# A nanobody against a bacterial plasmid stabilization protein

The surface this nanobody covers joins a loop and helix near the target's N-terminus with the face of a small sheet, bordered by a second helix and loops carrying acidic side chains. The target is a bacterial plasmid stabilization system protein. Every structure and change in binding described here is computed, not measured.

Target sequence: MPQLIWTPAALQDIQRLYRFLAEKDLNSAKRAVATIRHSVNILAHQPQVGRPVEEMDTEFREWPIDFGNSGYIALYHFDGHTAVLLAVRHQSEAGY

Starting nanobody: EVQLVESGGGLVQPGGSLTLSCAASGFTFSSYNMAWYRQAPGKKRELVAGILTSGGTYYADSVKGRFTISRDNAKNSVYLQMNSLRAEDTAVYYCAAFTLTGDEDNYEEYWGQGTLVTVSS

Modelled complex:
């Protein structure tokens, strides 16, 4: 069965994104984290849905996550067997 | 008490090789995914390589083909073989252990204190 493995860096990204929003709107911060977690769960079952990342090895994929008028991007690695969540960023951030 | 102790860092010339080791204690080693991260001065900590309990591996693009991660569950150890070293590989290298699948209920992570690798130019 495919699984999604969360790395320490990906969890730290979630905490960073939460803290950014929570200082201004705690309810939005809670909804953002819930949205990210629910959205990336598809990668546990359909890890091929993400798109390849230009300038990276073909095993790296991105999964966009809609949230309000903006969104997040999850970076993961899929070798054909296991998906590993490497990072999560807001779509306006300059990178991972 | 959980401990991760890195060793094998040092000074090496460009093109050279090093092997890093991480000895683990205080937890059931075979049940944890392991990874190496590195942090250069003034930069963010970044992934180097990971090895799952299944034996599956993944690598940052910048090290793929040059570095090899491995583990020995009988010795409670994870290794990083670093070949064809470059100046940009200079960093403190950290060993990490983690157990999470996509569920918060069983998340655990542990970090070592790091070992310095300097690639002289």

Numbering runs sequentially along each chain and follows no antibody scheme. Mutations are always in the binder, and each variant is built on and compared with the current lead, the best design so far.

## The binder's CDR loops

T101L+G102F puts two larger hydrophobic side chains into CDR3. The starting design has no reliable placement on the target, so the partners of its residues are unknown. It seems from the prediction that this variant binds less strongly than the start. Its placement is also uncertain, leaving no contacts to explain the loss.

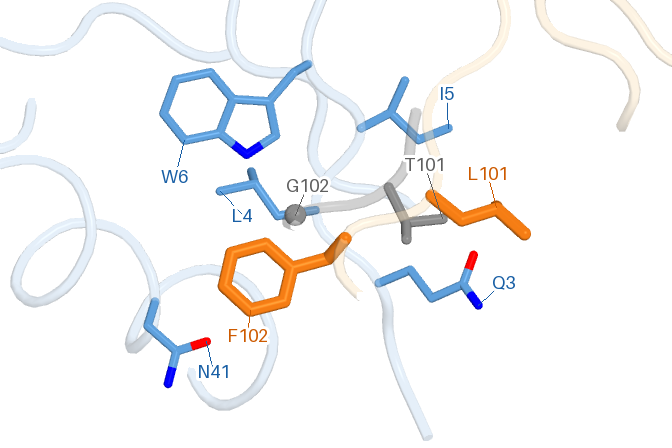
T101L+G102F is shown with target Q3, L4, I5, W6 and N41, with old side chains in gray, new ones in orange and target residues in blue. These views use one predicted model apiece and draw its polar contacts as dashes; the discussion ignores those that don't recur across predictions.

T57H+Y58T changes two neighbors in CDR2, neither with known contacts. With this pair, the binder is predicted to hold the target less tightly. It still settles into no clear position, and the effects of the two mutations cannot be separated.

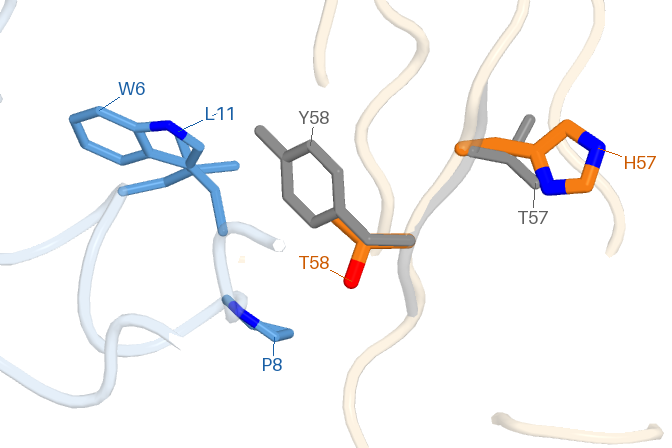
T57H+Y58T is shown with target W6, P8 and L11, the old binder overlaid on the new pose.

N33V+Y107H replaces a polar CDR1 residue and a CDR3 tyrosine. In terms of predicted binding, this is a step backward. The modelled complex is again too uncertain to supply a reason.

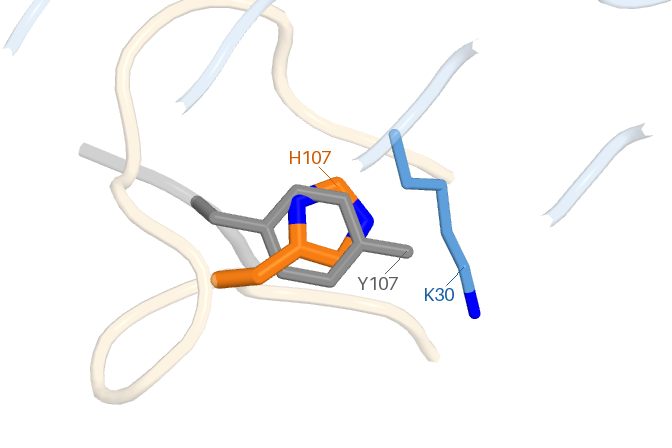
Y107H is shown with target K30, the old binder overlaid on the new pose.

F98S trades an aromatic ring in CDR3 for a small polar group. For this binder, the computed association is disfavored relative to the start. Losing hydrophobic surface may matter, but no dependable structure supports that inference.

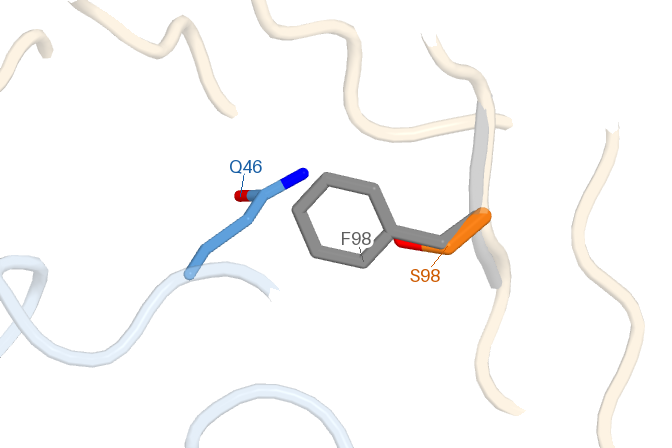
F98S is shown with target Q46, the old binder overlaid on the new pose.

Y59H+F98L keeps position 98 hydrophobic and also changes a CDR2 tyrosine. Its predicted affinity comes out behind. The binding geometry remains unresolved, and the start is still the current lead.

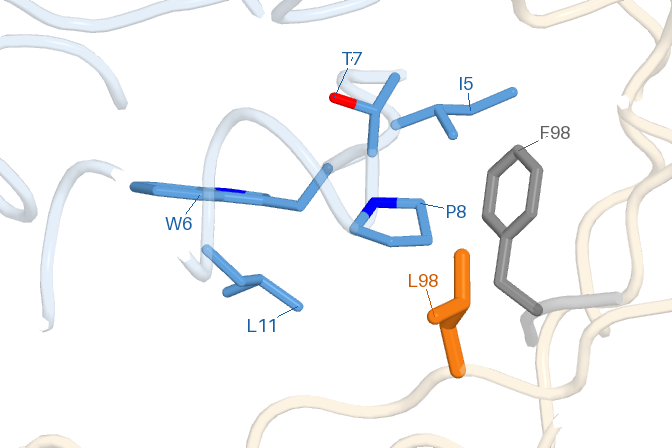
F98L is shown with target I5, W6, T7, P8 and L11.

G56R+E104I adds a positive charge to CDR2 and replaces a CDR3 acid with a branched hydrophobic residue. This variant seems, as modelled, to bind far more strongly, and it becomes the current lead.

The binder now takes a well-defined position. R56 forms a salt bridge with target D79, and both lies against and hydrogen-bonds to target H81. I104 rests on target W6, L11 and R37. A matched charge at one site and a nonpolar contact at another plausibly anchor the two loops, although neither mutation can be credited alone.

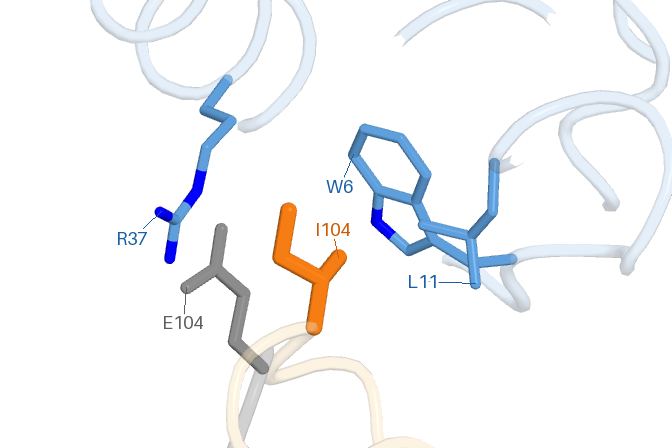
E104I is shown with target W6, L11 and R37.

## CDR3 along the target's N-terminal loop and helix

L100G removes a CDR3 side chain that only grazes target Q3 and I5. With L100G, the binder is predicted to bind more tightly, and the mutation is carried forward. G100 lightly contacts target L4, I5 and W6. The leucine apparently offers little, and glycine, being small and flexible, may let the binder's backbone fit more closely along this loop.

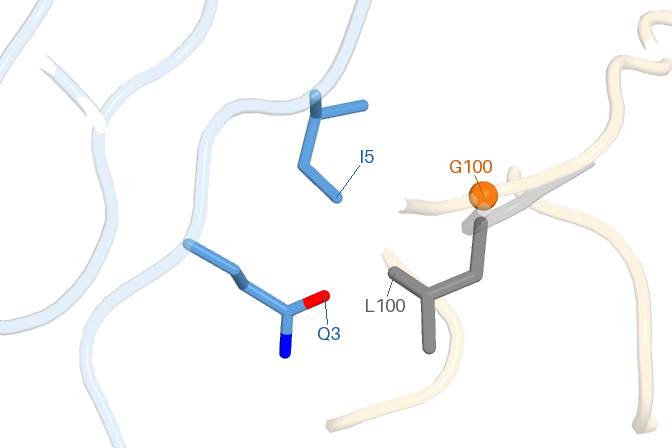
L100G is shown with target Q3 and I5.

Y107D+E109R changes two CDR3 contacts. Y107 lies against target W6 and L11 and hydrogen-bonds to the backbone of that tryptophan, while E109 rests on target P8. In computed binding, the pair is neither a gain nor a loss, and it is not kept.

D107 retains only target L11, R109 reaches target P8 and L11, and I104 loses its contact with target R37. The long arginine may cover some of the surface the tyrosine vacates, so the even result could hide opposing effects.

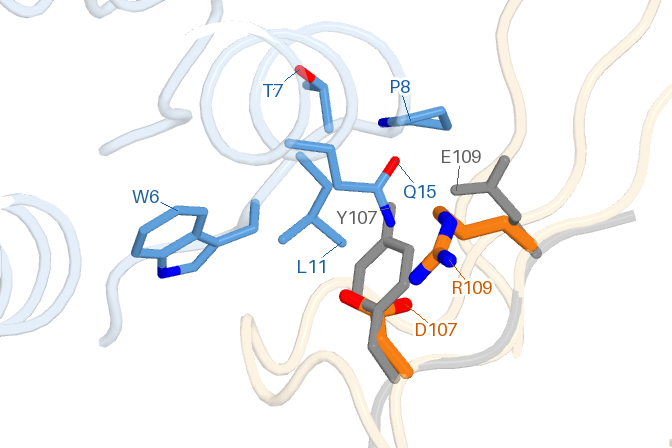
Y107D+E109R is shown with target W6, T7, P8, L11 and Q15.

T101A+E109V shortens a threonine that brushes target Q3 and L4 and replaces the glutamate on target P8. The predicted association is favored over the current lead, so both mutations stay.

A101 just reaches target W6, and V109 keeps the contact with target P8. In this design, G100 also makes a backbone-to-backbone hydrogen bond with target W6. Valine probably suits the nonpolar proline ring better than a carboxylate does, but the alanine may contribute too.

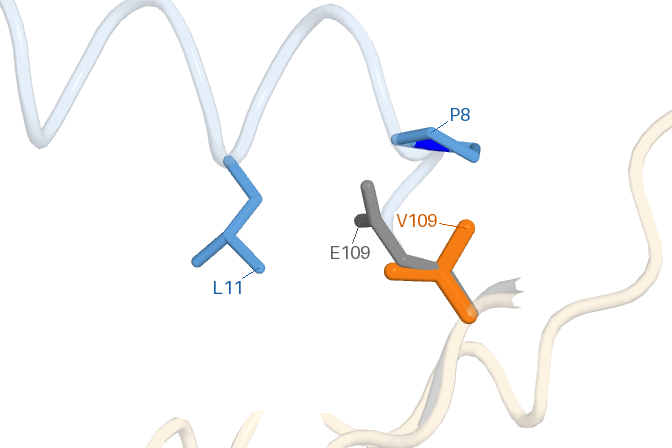
E109V is shown with target P8 and L11.

## The sheet face and the N-terminal patch

Y58T+Y107M replaces two tyrosines. Y58 in CDR2 covers target H77, V84 and L86 on the sheet, while Y107 holds target W6 and L11. The modelled affinity comes out behind that of the current lead.

The binder shifts, bringing T58 onto target I5 and M107 onto target L11, I14 and R37. New contacts form elsewhere, but R56 leaves target D79 and H81, and binder L52 leaves target T82. Since Y107 is replaceable in one earlier pairing, the missing ring at 58 is a reasonable suspect, though it is never tested alone.

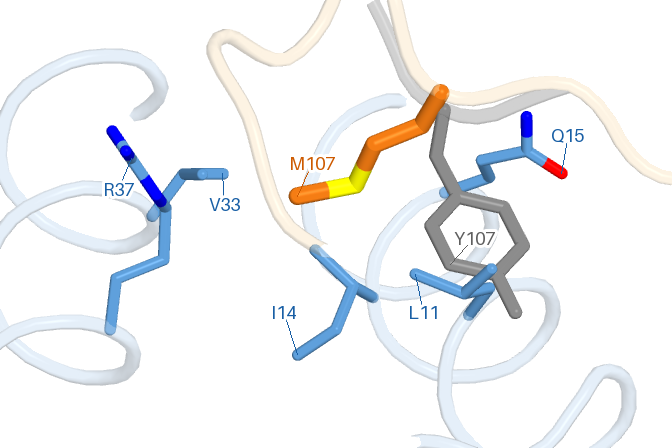
Y107M is shown with target L11, I14, Q15, V33 and R37, the old binder overlaid on the new pose.

G100W+Y107S alters two residues that hydrogen-bond to the backbone of target W6. The prediction suggests that this variant binds far less strongly than the current lead.

W100 presses against target W6 and bonds to the backbone of target L4, while S107 only skims target L11. Binder D103 gains a salt bridge with target R37, yet both original hydrogen bonds are gone. Bulk at 100 may spoil the close backbone fit, consistent with L100G, and losing the tyrosine may add to the cost.

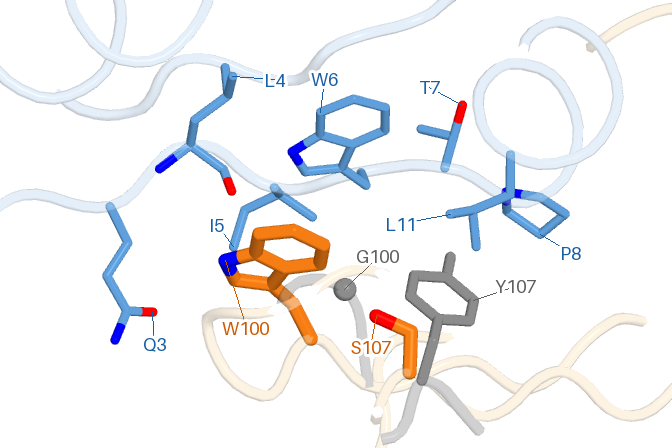
G100W+Y107S is shown with target Q3 through P8 and L11.

R56K+F98W makes two conservative substitutions. R56 pairs with target D79 and leans on target H81, while F98 sits on target T7 and P8. With these mutations, the binder is expected to bind far less tightly.

K56 keeps the salt bridge but exchanges target H81 for target H77, T82 and V84, and W98 keeps the same partners. Binder D105 gains a salt bridge with target R37, but L52 loses target T82 and G100 loses its bond to target W6. Either mutation may be disturbing its neighbors, a risk even when the chemical class is preserved.

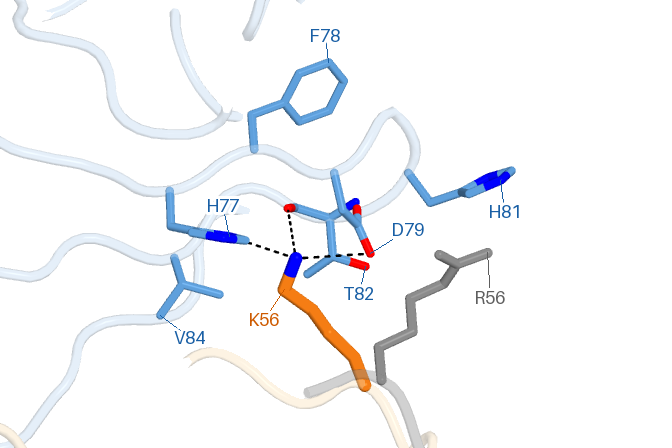
R56K is shown with target H77, D79, H81, T82 and V84.

Y59L+V109L changes a tyrosine in faint contact with target F60 and the valine on target P8. For predicted binding, this is neither an advance nor a setback, and the current lead stays. Each leucine keeps its predecessor's contact, and binder K64 gains packing against target D57. Both positions seem to accept another hydrophobic shape.

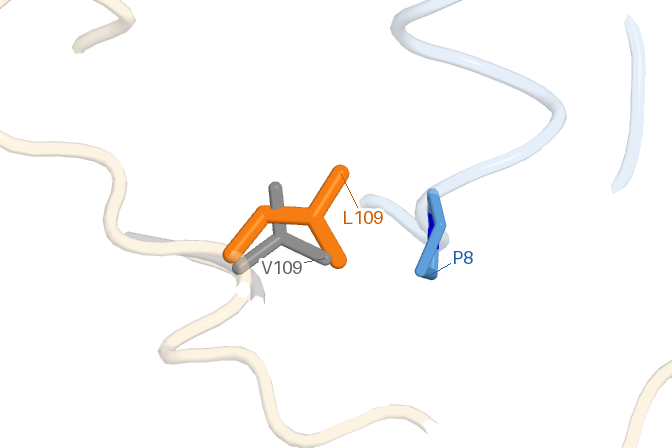
V109L is shown with target P8.

R56Y replaces only the arginine that engages target D79 and H81. The computed association is disfavored relative to the current lead. Y56 lies against target H77, D79, T82 and V84, hydrogen-bonding to the histidine and to nearby target backbone, but it cannot form the salt bridge. These neutral contacts apparently do not make up for the arginine's charge and its fit against target H81.

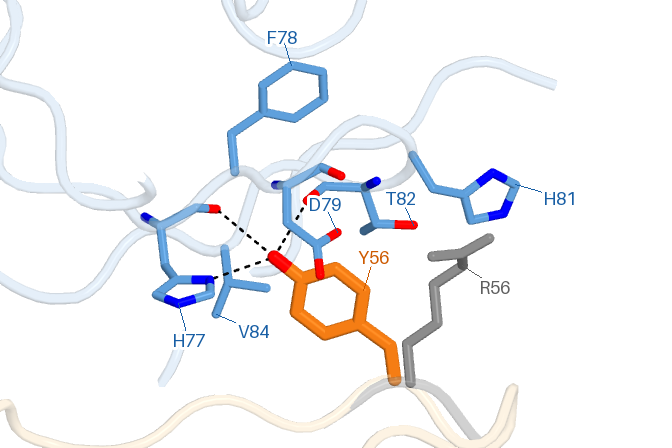
R56Y is shown with target H77, D79, H81, T82 and V84.

F98Y adds a hydroxyl to the ring resting on target T7 and P8. The predicted affinity comes out even, so phenylalanine stays. Y98 keeps both partners and also reaches target I5 and W6, which suggests that the shared ring already supplies what is useful here.

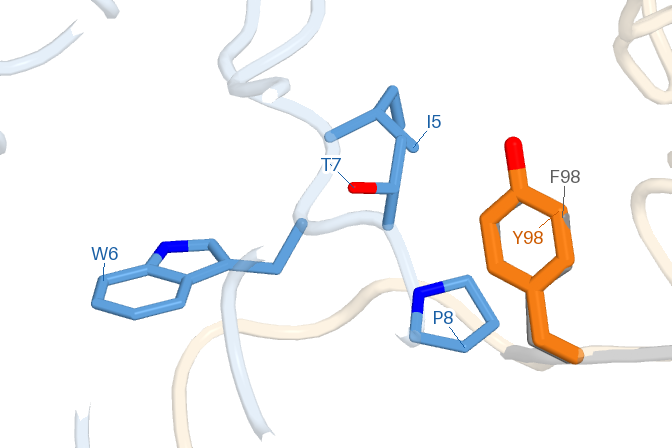
F98Y is shown with target I5, W6, T7 and P8.

A101V enlarges a residue that scarcely reaches target W6. This variant seems in the model to bind about as strongly as the current lead, and it is not adopted. Valine makes the same marginal contact, so its extra carbons probably find little to cover.

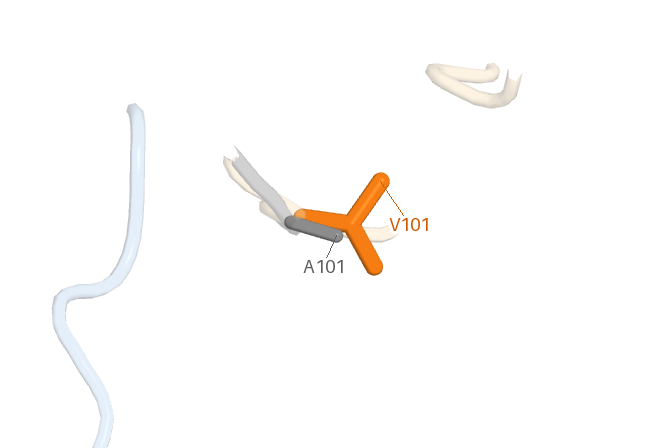
A101V is shown with no target residue close enough to be drawn.

L52Y+N106G changes a CDR2 leucine nestled against target I5 and T82, and a CDR3 asparagine with no consistent target partner. With this pair, the binder is predicted to bind far less tightly.

Y52 keeps target I5 but moves from target T82 to V84, while binder Y58 gives up that valine and picks up target F60. The larger ring may crowd Y58 out of place on the sheet. G106 also lacks a steady partner, but it could contribute by loosening CDR3.

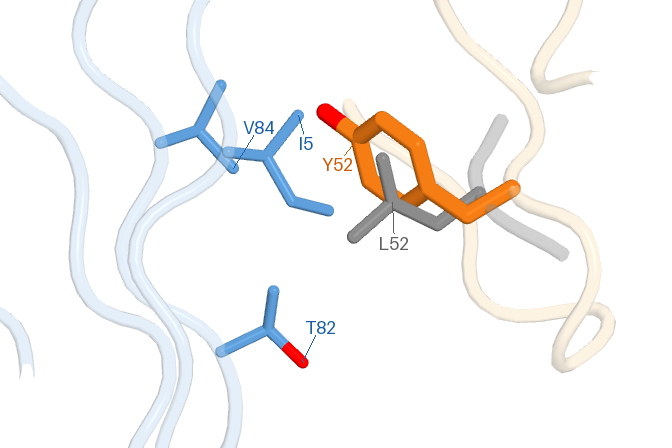
L52Y is shown with target I5, T82 and V84.

## The whole interface

The best design of the series carries G56R+L100G+T101A+E104I+E109V and is predicted to bind far more strongly than the start, with a confidently modelled interface.

Final nanobody: EVQLVESGGGLVQPGGSLTLSCAASGFTFSSYNMAWYRQAPGKKRELVAGILTSGRTYYADSVKGRFTISRDNAKNSVYLQMNSLRAEDTAVYYCAAFTGAGDIDNYEVYWGQGTLVTVSS

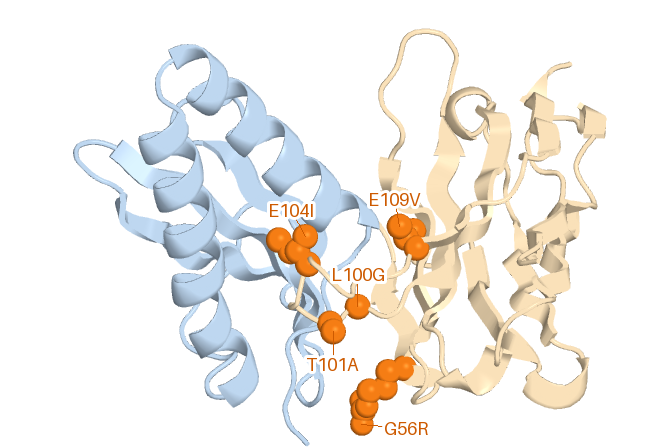
The whole final complex is shown with the target in pale blue, the binder in pale orange and side chains that differ from the start as orange spheres.

On and beside the target's sheet, the predictions favor arginine at binder position 56 for target D79 and H81, leucine at 52 for target I5 and T82, and tyrosine at 58 over target H77, V84 and L86. The evidence for 52 and 58 comes only from paired mutations. Untested framework residues extend the interface: binder K64 pairs with target D57 and E59, and binder Y37 and W111 meet target A9 and P8, respectively.

Along the target's N-terminal loop and helix, the predictions favor glycine at binder position 100 for backbone pairing with target W6, and phenylalanine or tyrosine at 98. Aliphatic residues suit 104, against target L11 and R37, and 109, against target P8. Alanine or valine serves at 101. Tyrosine is the safer choice at 107, although one paired replacement is tolerated.

The changes to avoid are bulk at 100, replacement of R56 and, less certainly, large rings at 52, tryptophan at 98 or a small residue at 58. Extra contacts alone do not raise predicted affinity, and the favored designs keep CDR2 seated on the sheet while CDR3 lies close along the target's backbone.